The surface this nanobody covers lies on a helix-turn-helix domain-containing protein from Bacillaceae. It combines a helix bearing exposed aromatic side chains, a second helical patch with basic residues, and neighbouring strands and loops.

Target sequence: MQIKSGNIEGFEQYSQFSSLKEFNTHMEMWLSVHKKDFSKGGLVGLKRLVRFSAKVPGVSNAKIGTILKAIHEEYHDNGISRSTFKRMIQKAIKIGIMTVHETERKNGSQSSNLYVFNRFPQSEPPKEEEMDHPKTSNLSKTNKQEINKRKEEPSVEIDHTFVSDRVPKAFVQLVKYFFSDAKTIEEYWHMVNIAAYRGDREKEKDQVLATAIESFKQLVRKLKTKAIVKKPIAYFYGILEKKFDELYFEELWEMGVRLKGQV

Starting nanobody: EVQLVESGGGLVQPGGSLRLSCAASDYTPSPNHMGWYRQAPGKGREFVAAINLDGRKLYADSVKGRFTISRDNSKNTVYLQMNSLRAEDTAVYYCAAIPDVDTLNFYWGQGTQVTVSS

Co-folded model of the target and the binder:
């Protein structure tokens, strides 16, 4: 069955709610149980999608870019990344909060997705205290000034034994064989932290560390070829972004197991 | 829009091989991601394998080492080489495509039957 794109009013049949009030009540129930399953940025994205699902309660065909622009306009420098939003959607589908349906235009070309919120299961009453907790000011930002403010330091080279305790020992033990000074090791780990924040994975400490180690090993394999790598740390960052993207796609293909059948 | 046509299914003895094909007709540009799911009678849908536009591959643990996914971008076609087939591989195999990573759209073929039986 093919769902045609169009104005949101044409999708009333997909709403599982009789009113906006009922939809909001079910979303409060969902969040009372699952709020902690979302990052702060993910929750900002979810709550905004709920706002875009108000005209036809629990149904939205808003494009991701439109939603992100609205968040950016409300929070200015504290918007969320596209990757943060996409990870939130994947998690919401996995939990069962929503289903996502493809749409097409009359000419057969792909249009925006249709997001359809589900009713909260009646056997799982919400924990209301969690729903009354703080007004969100979830912040997910890249601080480009911090990257650009890396200053040239005096020429004293301090070896890896002086690396900050904030850098995991496993990462230091690997990197020290290729870049032995503390400043350089800390710069590589800083790139890991930036990539993890941009990918909304900063809370997944073990996954971030594993990805950092594998990314650095891949950099080393490239350096051992006779290929010229002008900026190894930039190349390393590119590997990080690619590997976090791969994790997203593993999660995406797993999501397809649970998508509502639209064959 | 993407239209997916599977072929290559059939009946095969245990230990045998089959090669499935899936062509993405009427699609421009080529889908970023293509892959396979399968569904056995009375069971839920199961992920099998996927390949993205730059050739990266993903396999379910149950098929790793036996199945190989590949892609011919000039033909917008994905292939699944299935070796050392077992009875539990019997299922309808569905091709799927995700054309744009930013839209979360899945496009599905109609499926091709693979039966592994002596």
């Amino acid at each position: 069955m093919q769902i045609k794109s169009g104005n949101i009013e044409g999708f009333e049949q997909y709403s599982q709610f009789s009113s906006l009030k009922e939809f909001n009540t079910h979303m409060e129930m969902w969040l009372s149980v699952h709020k902690k399953d979302f990052s702060k940025g993910g929750l900002v994205g979810l709550k905004r999608l709920v706002r875009f699902s108000a005209k036809v309660p629990g149904v939205s065909n808003a494009k991701i870019g439109t939603i992100l622009k609205a968040i950016h306009e409300e929070y200015h420098d504290n918007g969320i990344s596209r990757s943060t939003f996409k990870r939130m959607i994947q998690k919401a589908i996995k939990i069962g909060i929503m289903t996502v349906h493809e749409t097409e235009r009359k000419n057969g070309s792909q249009s925006s997705n249709l997001y359809v919120f589900n009713r909260f299961p009646q056997s799982e009453p919400p924990k209301e205290e969690e729903m009354d907790h703080p007004k969100t000011s979830n912040l997910s930002k890249t601080n480009k000034q911090e990257i650009n403010k890396r200053k040239e330091e005096p020429s004293v080279e301090i070896d890896h034994t002086f690396v900050s305790d904030r850098v995991p020992k496993a990462f230091v033990q690997l990197v020290k064989y290729f870049f032995s000074d503390a400043k350089t090791i800390e710069e590589y780990w800083h790139m890991v932290n930036i990539a993890a924040y941009r990918g909304d994975r900063e809370k997944e400490k073990d996954q971030v560390l594993a990805t950092a180690i594998e990314s650095f090993k891949q950099l080393v394999r490239k350096l051992k070829t006779k290929a010229i790598v002008k900026k190894p740390i930039a190349y390393f960052y590119g590997i990080l972004e690619k590997k976090f993207d791969e994790l997203y796609f593993e999660e995406l293909w797993e999501m397809g197991v649970r998508l509502k059948g639209q064959v | 829009e993407v239209q997916l046509v599977e072929s290559g299914g059939g009946l095969v003895q245990p230990g045998g091989s089959l090669r499935l094909s899936c062509a993405a007709s009427d699609y421009t540009p080529s889908p970023n991601h293509m892959g396979w799911y399968r569904q056995a009678p009375g069971k839920g849908r199961e992920f099998v394998a996927a390949i993205n536009l730059d050739g990266r591959k993903l396999y379910a643990d149950s098929v790793k080492g036996r199945f190989t996914i590949s892609r011919d971008n000039s033909k917008n076609t994905v292939y699944l080489q299935m070796n050392s087939l077992r009875a539990e591989d019997t299922a309808v195999y569905y091709c799927a495509a995700i054309p744009d990573v930013d839209t979360l759209n899945f496009y599905w073929g109609q499926g091709t039957q693979v039966t592994v039986s002596s």

Numbering is sequential along each chain rather than by an antibody scheme. Every structure and binding outcome here comes from computation, not measurement.

At the start, binder His33, Tyr37, Phe47, Ala50, Ala96, Ile98 and Phe106 surround target Trp253. In CDR2, binder Arg56 forms a salt bridge with target Glu246, and in CDR3, binder Asp102 forms one with target Lys86. Each variant is built on, and compared with, the best design so far, called the template.

Under p.Pro29Gly + p.Thr103Val + p.Leu104Pro, predicted binding to the target is better. Position 29 makes no steady contact before or after, and Val103 gives up threonine's light touch on target Gln110 and Asn113. Leu104 rests on target Ile89, whereas Pro104 only grazes Tyr248 and Leu252. The pose shifts, however: binder His33 gains a hydrogen bond to target Trp253, and binder Asn52 reaches Phe249. Proline may reshape CDR3 to allow this, though no single mutation can be credited. This variant becomes the template.

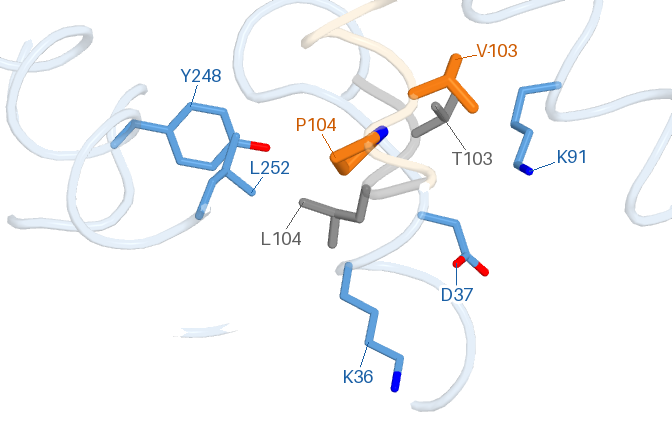
The p.Leu104Pro and p.Thr103Val sites with target Tyr248 and Leu252, the old binder laid onto the new pose (old side chains gray, new ones orange, target residues blue). Here and below, any dashes link polar atoms that lie close in one sampled model; the text follows the consensus of the predictions, so the two can differ.

The nanobody carrying p.Arg56Asn + p.Leu58Val + p.Pro104Trp + p.Asn105Asp is predicted to underperform the template by a wide margin. No reliable pose emerges, so explanations rest on the old contacts. Val58 may fall short of leucine's partners, target Phe249 and Glu250, and Asn56 cannot keep the salt bridge. Trp104 adds bulk and Asp105 adds charge where there was little contact. The template stays.

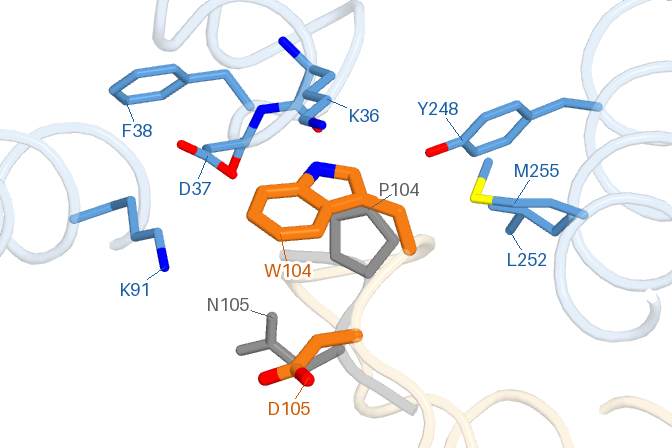
The p.Pro104Trp and p.Asn105Asp mutations laid onto the earlier pose, with target Tyr248, Leu252 and Met255.

Modelled binding under p.Ala96Gly + p.Val103Met + p.Phe106Leu is severely impaired, and the complex cannot be placed with confidence. In the template, binder Ala96 meets target Trp253, Phe106 lies against target Gly256 and Leu259, and Val103 has no steady partner. Removing a methyl group and an aromatic ring plausibly loosens the fit around the helix. The mutations are discarded.

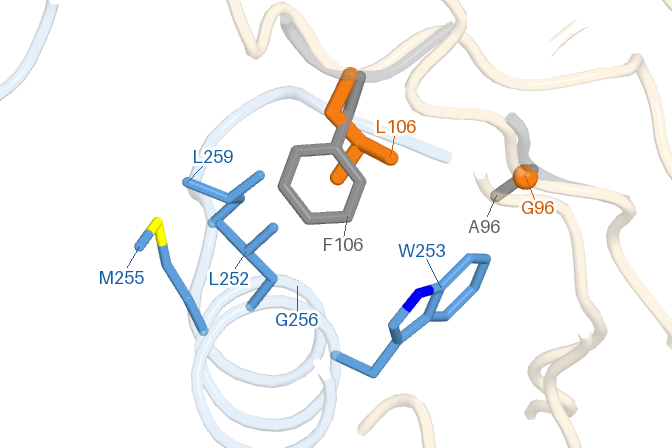
The p.Phe106Leu and p.Ala96Gly mutations laid onto the earlier pose, with target Trp253, Gly256 and Leu259.

If the nanobody is given p.Arg56Tyr + p.Asn105Ile, it is expected to bind more strongly. The pose shifts again. Tyr56 keeps arginine's packing against target Glu246 and Phe249, and exchanges the salt bridge for a hydrogen bond to Glu250, so a positive charge here appears dispensable. Asn105 has no steady contact, but Ile105 settles onto target Val100, His101 and Glu102, a strand surface that probably suits its branched, nonpolar side chain. Both mutations enter the template.

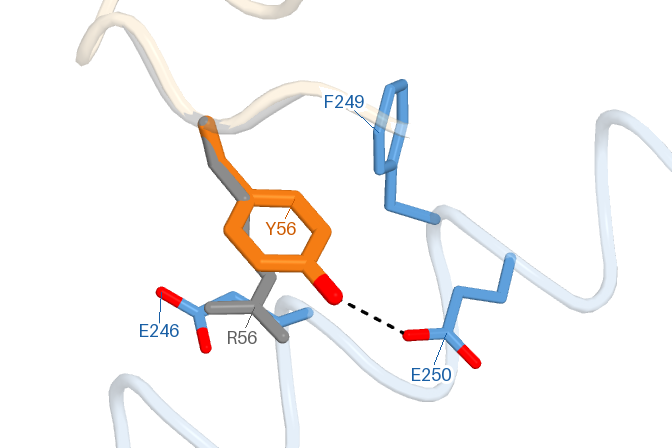
The p.Arg56Tyr site with target Glu246, Phe249 and Glu250, the old binder laid onto the new pose.

The p.His33Ala + p.Asp54Gly + p.Tyr56Ser + p.Ile105Glu variant is predicted to bind far worse and is dropped. It yields no dependable pose. Ala33 has no side-chain group to hydrogen-bond with target Trp253, and Glu105 would put an acid beside target Glu102. Ser56 offers target Phe249 little nonpolar surface, while Gly54 replaces a residue that only brushes target Lys242. Their separate costs are unknown.

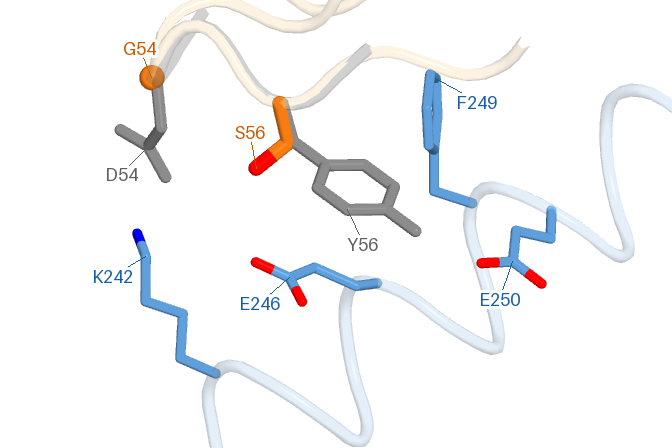
The p.Tyr56Ser and p.Asp54Gly mutations laid onto the earlier pose, with target Lys242, Glu246, Phe249 and Glu250.

Under p.His33Ser + p.Asn52Thr + p.Tyr56Thr + p.Val101Gln, computed binding is better. Ser33 retains histidine's contacts with target Phe249 and Trp253, including the hydrogen bond, so a small hydroxyl seems to suffice. Both threonines touch target Phe249, although position 56 lets go of Glu246 and Glu250. Gln101 preserves a backbone hydrogen bond to target Tyr248. Elsewhere, binder Pro99 gains target Glu102, binder Asp100 bonds to Asn113, and binder Phe106 reaches Met255, while binder Pro104 leaves Leu252. Together, the changes may let CDR3 seat more fully. All four pass into the template.

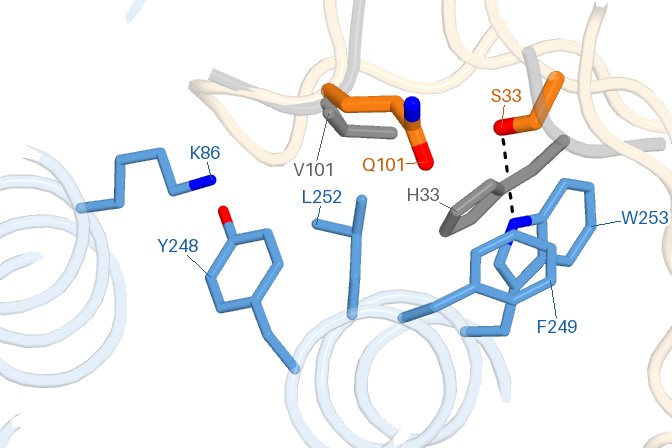
The p.His33Ser and p.Val101Gln sites with target Tyr248, Phe249 and Trp253.

With p.Leu58Trp + p.Ala97Trp + p.Asp102Ala + p.Tyr107Ser, the nanobody falls far below the template in predicted binding, and no credible complex forms. Ala102 cannot keep aspartate's salt bridges to target Arg82 and Lys86, and Ser107 is probably too short for tyrosine's hydrogen bond to target Glu102. The two tryptophans may also crowd target Phe249 and Trp253. The template is kept.

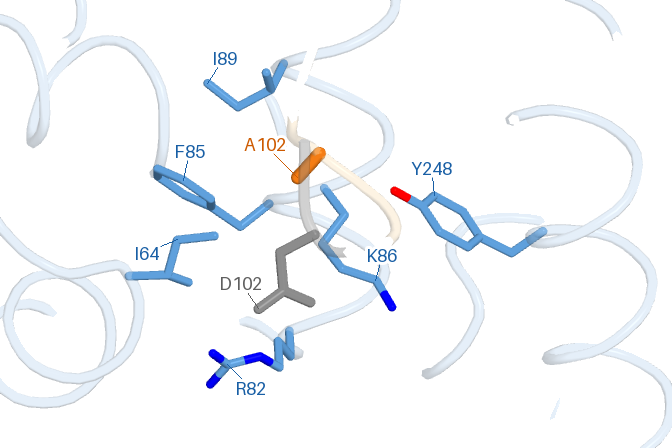
The p.Asp102Ala mutation laid onto the earlier pose, with target Ile64, Arg82 and Lys86.

Predicted binding under p.Leu53Ser + p.Lys57Thr + p.Leu58Phe is impaired. Position 53 has no steady contact in either form, and Thr57 loses lysine's glancing contact with target Phe249. Phe58 adds target Glu246 to leucine's partners, Phe249 and Glu250. Yet binder Thr56 slides from Phe249 to Glu246, and although binder Pro104 regains target Leu252, binder Phe106 and Trp108 lose Met255 and Gln262, respectively. The larger ring may disturb its neighbours. The variant is set aside.

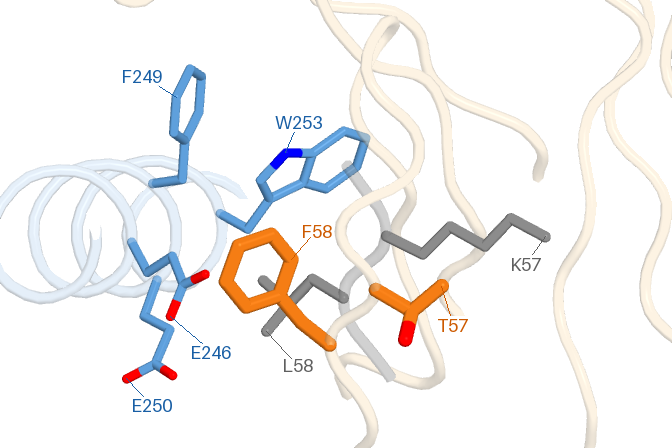
The p.Leu58Phe and p.Lys57Thr sites with target Glu246, Phe249 and Glu250.

If the nanobody receives p.Gly35Ser + p.Thr56Leu + p.Phe106Val, it is expected to bind much less strongly, with no trustworthy pose. Valine probably cannot span target Met255, Gly256 and Leu259 as Phe106 does. Ser35 adds a side chain close to target Trp253, and Leu56 alters the packing on target Phe249, so the cause remains uncertain. None is retained.

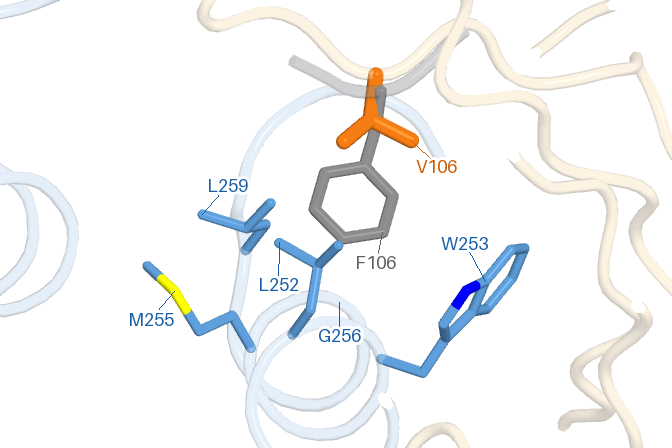
The p.Phe106Val mutation laid onto the earlier pose, with target Met255, Gly256 and Leu259.

The p.Ser30Ile + p.Leu58Phe variant is modelled to bind worse and is dropped. Position 30 has no steady partner either way, and Phe58 again adds target Glu246. Binder Asp54 gains a salt bridge to target Lys242 and binder Thr56 reaches Glu246, but binder Ser33, Ala50 and Thr56 all lose target Phe249. Two setbacks sharing Phe58 suggest that it disrupts packing around that ring, although it is never tested alone.

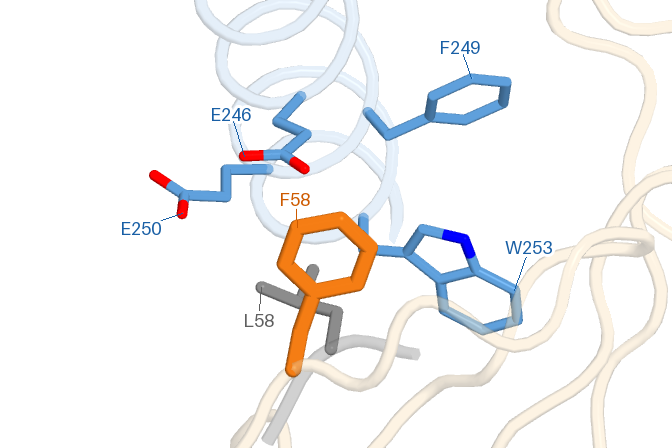
The p.Leu58Phe site with target Glu246, Phe249, Glu250 and Trp253.

Under p.Thr28Ser + p.Asp102Ile, predicted binding is worse. Ser28 firms up a faint contact with target Ser109. Ile102 trades aspartate's salt bridges for packing on target Ile64, Phe85 and Ile89 and a backbone hydrogen bond to Gln90. Binder Asp100 takes over target Arg82 and Lys86 but abandons Asn113, while binder Pro99 loses Glu102 and binder Gln101 loses its bond to Tyr248. The basic patch seems to recruit the next available acid, at the expense of CDR3's other contacts. The template is unchanged.

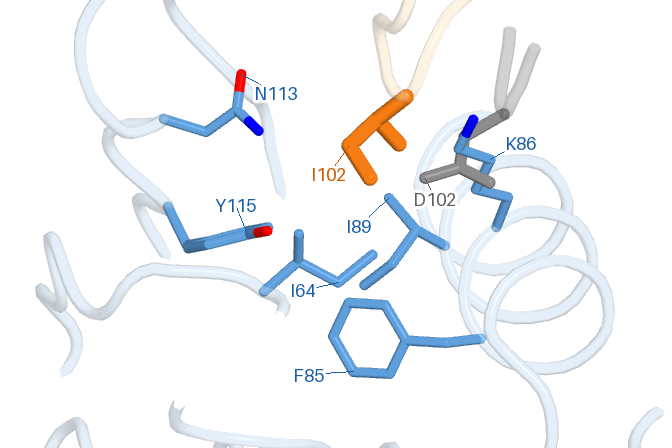
The p.Asp102Ile site with target Ile64, Phe85, Lys86 and Ile89, the old binder laid onto the new pose.

Carrying p.Tyr27Arg + p.Ala50Gly + p.Ala96Pro, the nanobody trails the template badly in computed binding and finds no convincing pose. Arg27 replaces a tyrosine hydrogen-bonded to target Gln110. Gly50 removes a methyl group from target Phe249 and Trp253, and Pro96 may distort the backbone beside Trp253. These mutations are left behind.

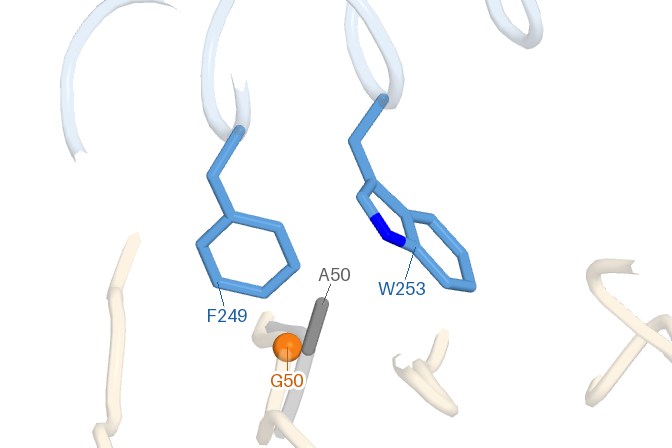
The p.Ala50Gly mutation laid onto the earlier pose, with target Phe249 and Trp253.

Predicted binding under p.Ser33Glu + p.Ala50Val + p.Thr56Gly is greatly impaired, and the pose is unresolved. Glu33 would bury a charge against target Phe249 and Trp253, Val50 may overfill alanine's space beside the same rings, and Gly56 has no side chain to offer Phe249. The template stands.

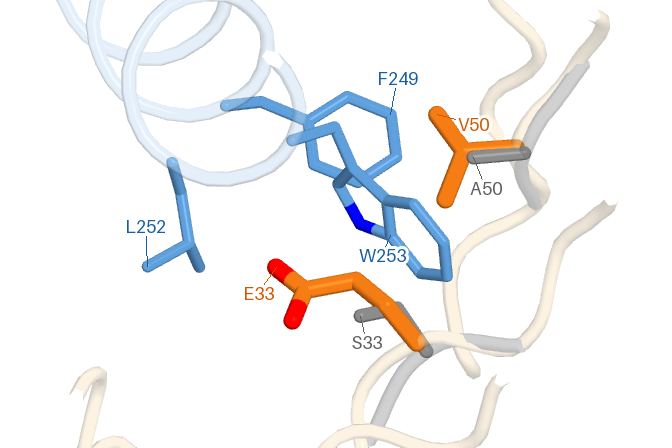
The p.Ser33Glu and p.Ala50Val mutations laid onto the earlier pose, with target Phe249, Leu252 and Trp253.

If given p.Ala50Trp + p.Thr56Trp + p.Pro99Tyr, the nanobody is expected to bind far less strongly, again without a reliable pose. Position 56 has accommodated tyrosine, so Trp50, wedged against target Phe249 and Trp253, is the likelier clash. Tyr99 also replaces a rigid proline resting on target Glu102. The variant is not kept.

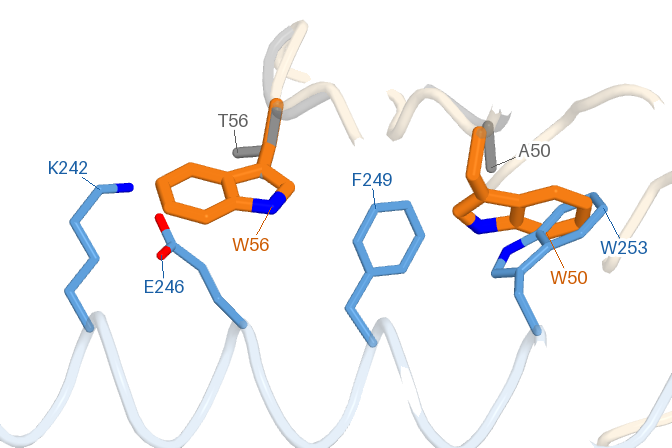
The p.Thr56Trp and p.Ala50Trp mutations laid onto the earlier pose, with target Glu246, Phe249 and Trp253.

The best design overall carries p.Pro29Gly + p.His33Ser + p.Asn52Thr + p.Arg56Thr + p.Val101Gln + p.Thr103Val + p.Leu104Pro + p.Asn105Ile. It is predicted to bind far better than the starting nanobody, with moderate confidence in the modelled interface.

Final nanobody: EVQLVESGGGLVQPGGSLRLSCAASDYTGSPNSMGWYRQAPGKGREFVAAITLDGTKLYADSVKGRFTISRDNSKNTVYLQMNSLRAEDTAVYYCAAIPDQDVPIFYWGQGTQVTVSS

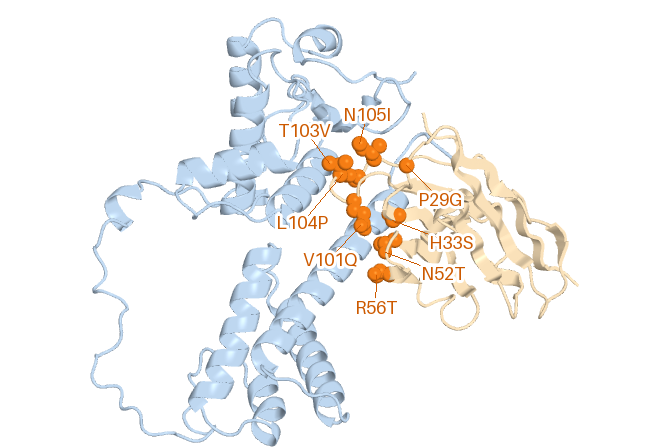
The whole final complex, target pale blue and binder pale orange, with side chains that differ from the start as orange spheres.

The predictions favor a close fit around target Phe249 and Trp253: a small hydrogen-bonding residue at binder position 33, alanines at 50 and 96, threonines at 52 and 56, and leucine at 58, supported by binder Tyr37, Phe47 and Ile98. In CDR3 they favor an acid at 102 for target Arg82 and Lys86, a branched nonpolar residue at 105 for the target strand, phenylalanine at 106 over target Gly256, and tyrosine at 107 bonded to target Glu102. They disfavor enlarging 50 or 58, shrinking 106, removing the charge at 102, and placing acids at 33 or 105. Because every variant combines mutations, these preferences remain inferences.